Client: The target is a DNA-binding NarL/FixJ family response regulator from Armatimonas: MSTQPNRITTSCPLTPALKNLLETAVLLRTTNNKILADYLCVSEETVKSGFRRIGQQIQTHSRSETLLHALLQGWVVPPFEFRS

The starting nanobody is: EVQLLESGGGEVQPGGSLRLSCAASGFTFSSYAMSWYRQAPGKQREWVSVIRSSGSISYAESVKGRFTISRDNAKNTLYLQMSSLRAEDTAVYYCAKLIWSDYGDYVYWEYYWGQGTLVTVKP

Predicted structure:
Amino acid sequence: MSTQPNRITTSCPLTPALKNLLETAVLLRTTNNKILADYLCVSEETVKSGFRRIGQQIQTHSRSETLLHALLQGWVVPPFEFRS
Amino acid sequence: EVQLLESGGGEVQPGGSLRLSCAASGFTFSSYAMSWYRQAPGKQREWVSVIRSSGSISYAESVKGRFTISRDNAKNTLYLQMSSLRAEDTAVYYCAKLIWSDYGDYVYWEYYWGQGTLVTVKP
Repeated sequence: MSTQPNRITTSCPLTPALKNLLETAVLLRTTNNKILADYLCVSEETVKSGFRRIGQQIQTHSRSETLLHALLQGWVVPPFEFRS
Repeated sequence: EVQLLESGGGEVQPGGSLRLSCAASGFTFSSYAMSWYRQAPGKQREWVSVIRSSGSISYAESVKGRFTISRDNAKNTLYLQMSSLRAEDTAVYYCAKLIWSDYGDYVYWEYYWGQGTLVTVKP
């Protein structure tokens, strides 16, 4: 897929709440509903709905794929100290 | 072991151009997405661009239209052609490879970074 209308990227298309969900999942290294819900102080259904909406919006088929996509697009950059 | 070595940084006037290179070794280069990140003094590291193994490319909005990422899989080298440089582009630029795995509802990630190459756009 060398040239496509959608290969030109833009800023992150996710709402702040959905972006925060992904940031939290990357930070905690998990997509577990209960762990994320407890951390974010929301219901497990809110977490589940969040991942469903993101996957539909960006055309991904798993939470792992969603997080990887967000990292590769630079939408989520985890805290980092440089190391060689 | 993964090694990434950036080069091509230097001082340049506003509006000028530079080409950064990243020599990669220790992995099958053509099989991985490769990224550029940058970090200005006192700021958080910022994503710049990615080129995927498929050839698909994405850019941060702040550099779109001015920077071009490319790769040469035969030479295991990643490039960033920078043009129309501005003072806010001053930063150390890093070549990056992301390691990704999952294990049920746990995910593993790790970034491999080069040492960086400094780009200074003089005021």

Where do they meet?

Consultant: The binder's CDR3 covers a hydrophobic helical patch at target L67, L68, L71 and L72 and follows the target loop from R29 to N32. Framework residues Y37, R45, W47 and W113 lie against the target between Q73 and F80. Numbering is sequential along each chain, and mutations are always the binder's. All structures and binding effects here are computed, not measured, and may be mistaken.

Client: Does the G55R/D102Y/D105Y variant gain or lose affinity for the target?

Consultant: It is predicted to lose a great deal, with no reliable pose. In the starting CDR3, D102 hydrogen-bonds to target S64, and D105 to target T30, T31 and N32. Tyrosines may be too bulky for these polar sites, although the arginine replacing noncontacting G55 in CDR2 could also contribute.

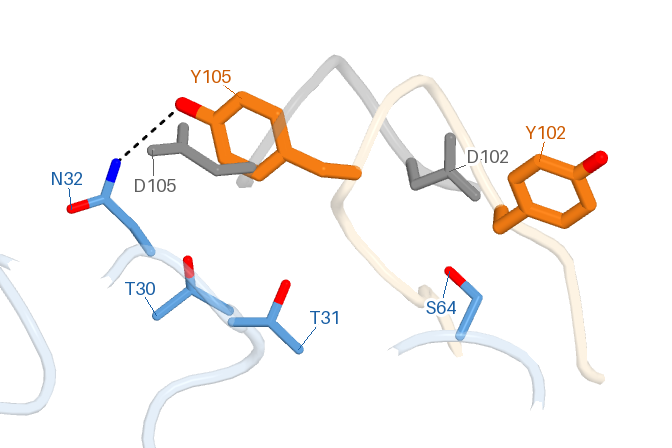
D105Y and D102Y near target T30, T31, N32 and S64, with old side chains gray, new ones orange and target residues blue. Only one of the repeated predictions is pictured each time, with dashes for its possible hydrogen bonds; the text follows the consensus of the predictions, so the two can differ.

Client: How does R52H/W109Q affect the thermodynamic favorability of binding?

Consultant: Predicted favorability falls sharply, and the pose becomes uncertain. R52 in CDR2 only grazes target Q73, but W109 in CDR3 rests against target V26, R29 and P78 and hydrogen-bonds to the V26 backbone. Losing that broad ring is the likelier cause.

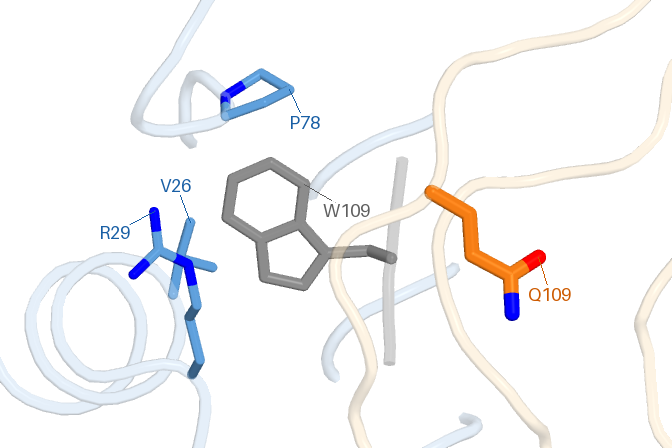
W109Q beside target V26, R29 and P78.

Client: Does S54Y/L98Y weaken or strengthen the binder's grip?

Consultant: It greatly weakens the predicted grip, leaving no dependable pose. S54 in CDR2 has no lasting contact, whereas L98 in CDR3 nestles against target L71 and L72. A larger, more polar tyrosine may fit poorly among those leucines.

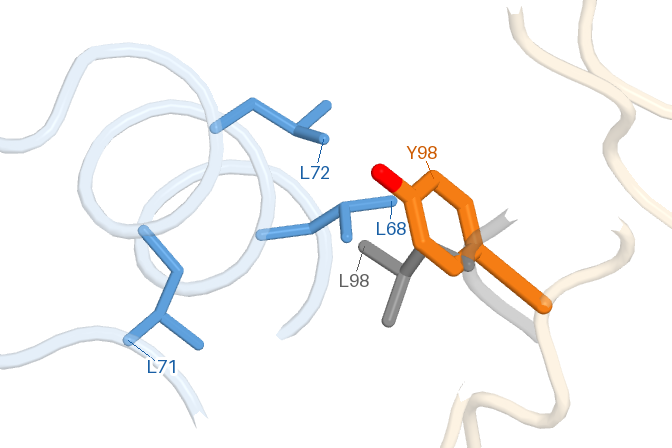
L98Y beside target L68, L71 and L72.

Client: True or false: with D102S/W109Y, the binder no longer binds as well as the start.

Consultant: False; it is predicted to bind far better and becomes the best design so far. S102 keeps the hydrogen bond to target S64 with a smaller, uncharged side chain, while Y109 reproduces the tryptophan's contacts. Removing a charge beside the hydrophobic patch may help, but this pair alone cannot assign credit.

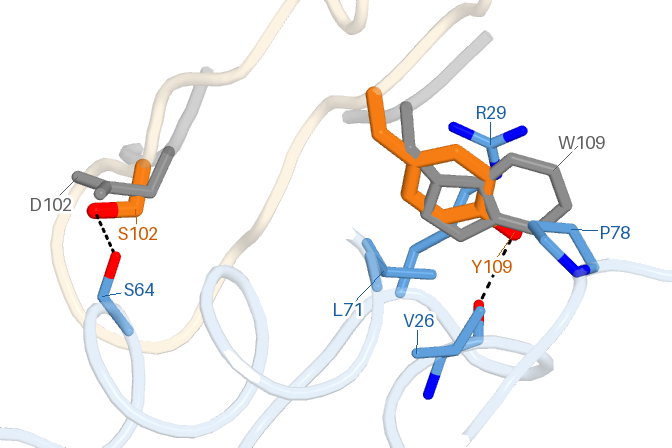
W109Y and D102S with target V26, R29, S64, L71 and P78.

Client: Is adding S56T/Y109W expected to enhance or reduce affinity?

Consultant: Neither; predicted affinity is about the same, so neither mutation is kept. Position 56 in CDR2 makes no stable contact, and both rings at 109 meet target V26, R29 and P78 alike. That suggests D102S drives the preceding gain.

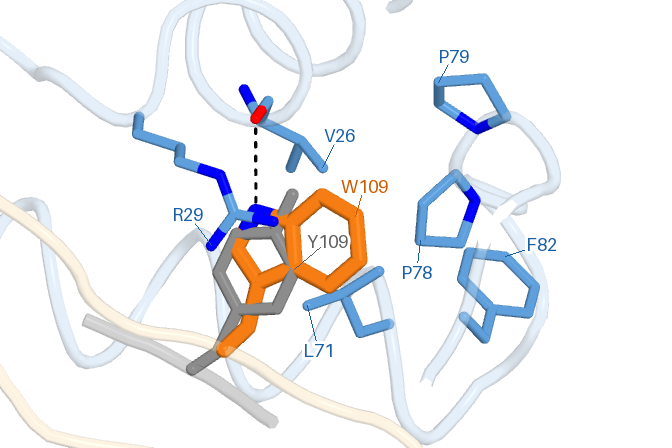
Y109W among target V26, R29, L71 and P78.

Client: True or false: S58P/D105K/Y106R would outperform the best design so far.

Consultant: False; it is predicted to underperform badly, without a trustworthy pose. Proline removes the hydroxyl of CDR2's S58, which hydrogen-bonds to target Q73. The other mutations put positive charges near target R29, where repulsion is plausible.

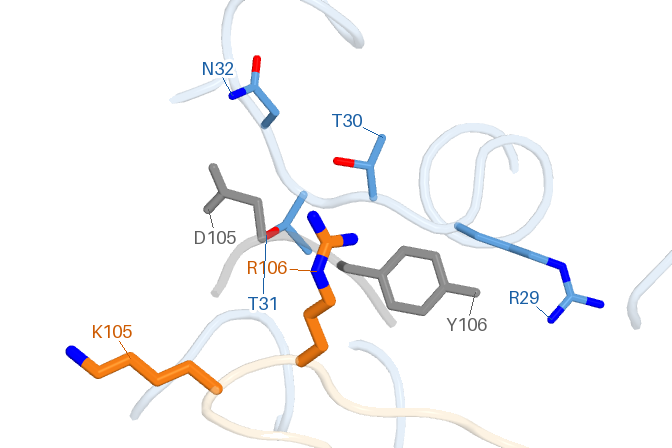
D105K and Y106R laid onto the earlier design's pose, near target R29, T30, T31 and N32.

Client: Tell me whether D105N/Y108D gains or loses affinity.

Consultant: It loses predicted affinity. N105 still bonds to target T30 and T31 but gives up the hydrogen bond to N32. In CDR3, D108 forms a salt bridge with target R29, which Y108 only brushes. The lost bond may matter, and a new salt bridge is evidently no guarantee of improvement.

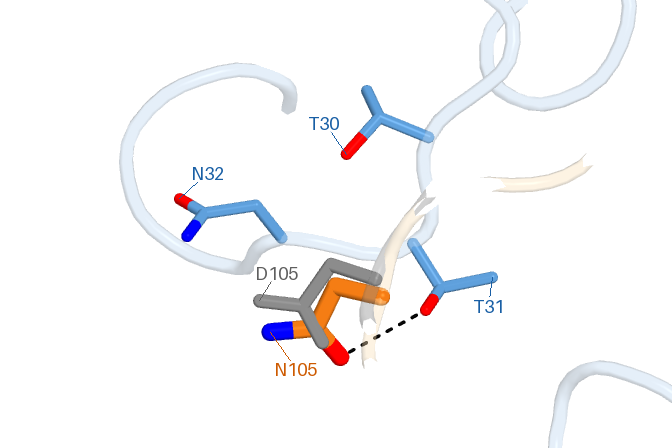
D105N beside target T30, T31 and N32.

Client: How is the favorability of binding affected by W100F/Y109W/Y111F?

Consultant: It is predicted to go up, making this the best design so far. In CDR3, F100 loses the tryptophan's hydrogen bond to target S64 but still covers S64, L67, L68 and L71. Binder W109 and F111 both gain contact with target L71. A better hydrophobic fit could explain the result, though no single mutation is isolated.

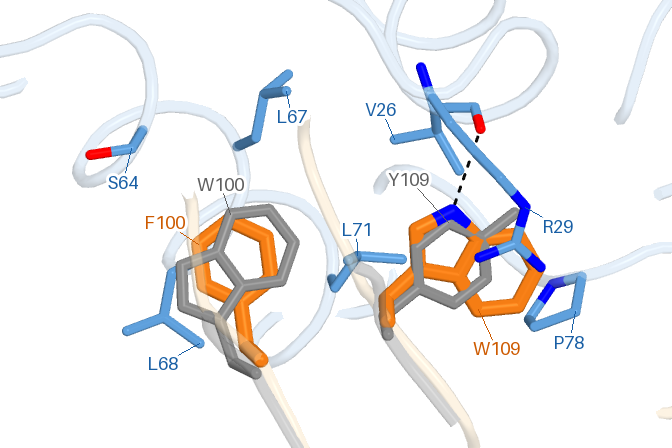
Y109W and W100F with target V26, R29, S64, L67, L68, L71 and P78.

Client: Does R52T/V107F/W109Y weaken or strengthen that design's grip?

Consultant: It weakens the modelled grip. In CDR3, V107 lies against target R29, T30 and L67, sharing a backbone hydrogen bond with R29. F107 also reaches target A25, V26 and T31, but the pose shifts: binder D105 and Y106 gain contacts while L98 loses target L71. T52 makes no lasting contact, and Y109 keeps the tryptophan's partners. The extra bulk at 107 may push the binder out of place.

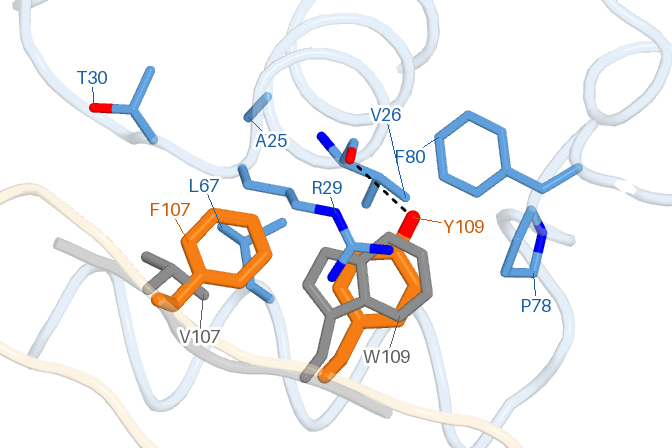
W109Y and V107F with target A25, V26, R29, T30, L67 and P78.

Client: True or false: with F100A/D105G/E110D, the binder no longer binds as well as the best design so far.

Consultant: True; predicted binding is far poorer, with no convincing pose. Alanine strips the ring from the target's leucine patch, and glycine removes the side chain beside target N32 and may loosen CDR3. Binder E110 only skims target R29, so shortening it probably matters less.

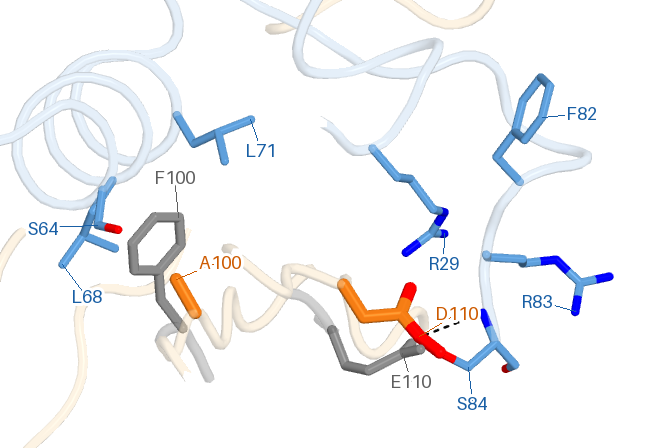
F100A and E110D with target R29, S64, L68, L71 and R83.

Client: Is F100I/D105Q expected to be affinity-enhancing or affinity-reducing?

Consultant: It is expected to be strongly reducing, and the pose is unresolved. Isoleucine is hydrophobic but lacks the flat face that F100 offers the target's leucines. Glutamine is neutral and longer than aspartate, perhaps overshooting target N32. Either could be responsible.

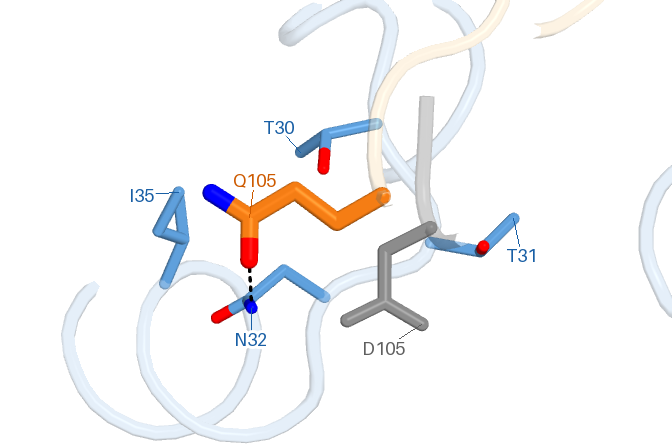
D105Q beside target T30, T31, N32 and I35.

Client: True or false: S35G/F100Y/Y108P would outperform the best design so far.

Consultant: False; it is predicted to fall far short, with no reliable placement. S35 in CDR1 only grazes target L72, as Y108 does target R29, but glycine and proline could disturb the binder's backbone. Y100 would also bring a hydroxyl to a largely nonpolar patch.

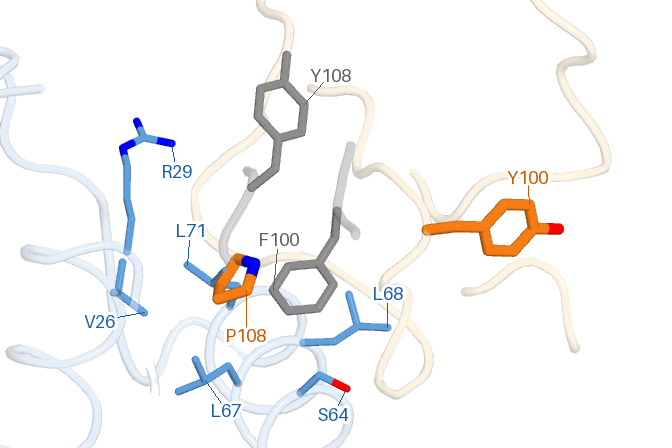
F100Y and Y108P laid onto the earlier design's pose, near target R29, S64, L67, L68 and L71.

Client: Does Y106D/W109Y gain or lose affinity?

Consultant: It loses affinity in the prediction. Position 106 stays at the fringe of target R29, Y109 preserves the tryptophan's contacts, and binder D105 adds packing against target T31. The contacts do not explain this loss.

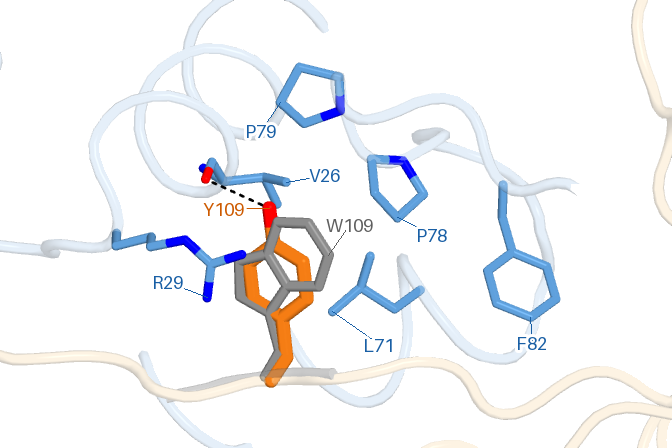
W109Y among target V26, R29, L71 and P78.

Client: What does F100V/D105S do to the thermodynamic favorability of binding?

Consultant: Computed favorability drops steeply, and no clear pose emerges. Valine probably covers too little of target L67, L68 and L71, while serine may not reach target N32. Because binder positions 100 and 105 again change together, their costs cannot be separated.

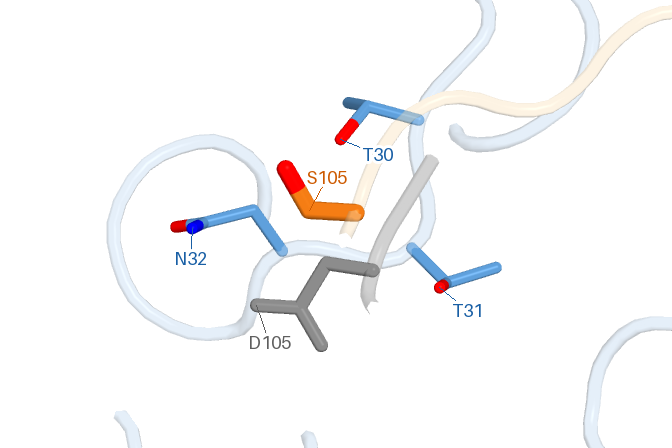
D105S beside target T30, T31 and N32.

Client: Does S35R/S102G/D105Q weaken or strengthen the grip?

Consultant: It severely weakens the predicted grip, leaving the pose in doubt. Arginine brings bulk and charge near target L72, glycine removes the hydroxyl beside target S64, and glutamine again replaces the aspartate facing target N32. Each is a plausible cost.

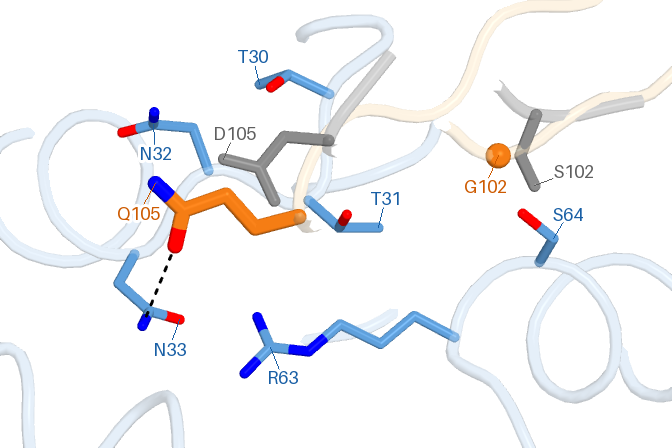
D105Q and S102G with target T30, T31, N32 and S64.

Client: True or false: with V50I/L98V/Y106D, binding no longer matches the best design so far.

Consultant: True; it is predicted to bind much less well and has no settled pose. V50 in CDR2 and L98 both touch target L72, so enlarging one and shortening the other may spoil a close fit. Y106D also appears in an earlier losing variant and could share the blame.

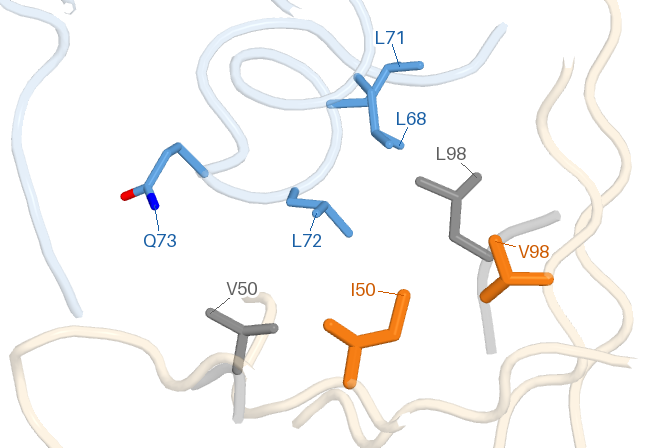
L98V and V50I with target L68, L71, L72 and Q73.

Client: Is R52E/S56T/F111Y expected to enhance or reduce affinity?

Consultant: It is expected to enhance it, and all three mutations are kept. E52, like the arginine, only brushes target L72 and Q73, and T56 has no stable partner. Y111 retains target P78, while both it and W109 lose target L71. These contacts do not explain the gain; a longer-range effect of the charge reversal is only a possibility.

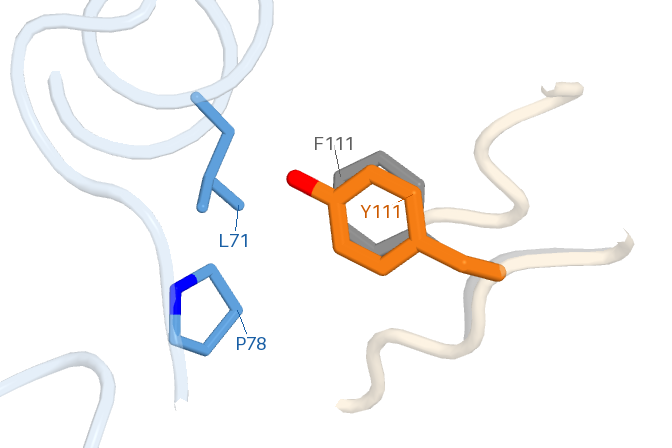
F111Y beside target L71 and P78.

Client: Which design is best overall?

Consultant: That last variant, which carries R52E/S56T/W100F/D102S relative to the start. It has a confidently modelled interface and is predicted to bind far better than the starting nanobody: EVQLLESGGGEVQPGGSLRLSCAASGFTFSSYAMSWYRQAPGKQREWVSVIESSGTISYAESVKGRFTISRDNAKNTLYLQMSSLRAEDTAVYYCAKLIFSSYGDYVYWEYYWGQGTLVTVKP

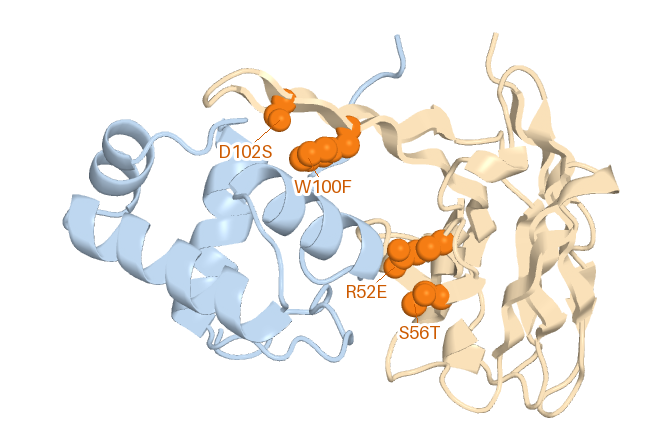
The final complex, with the target pale blue, the binder pale orange and side chains that differ from the start as orange spheres.

Client: What does this target want from a binder?

Consultant: The predictions favor closely fitted hydrophobic side chains over the target's leucines: F100, L98, V50 and a compact V107. They favor an aromatic residue at binder 109 against target V26, R29 and P78, with tryptophan and tyrosine making similar contacts, and another ring at 111. The framework contacts from Y37, R45, W47 and W113 persist, though no variant tests them.

At the polar edges, the favored design has a small, neutral S102 for target S64, S58 for target Q73, and D105 along target T30 to N32. Every variant replacing D105 fares worse, although always alongside other mutations. With the same caution, the predictions argue against removing the rings at 100 or 109, resizing L98, enlarging V107, or introducing proline or positive charge beside the target's R29 loop.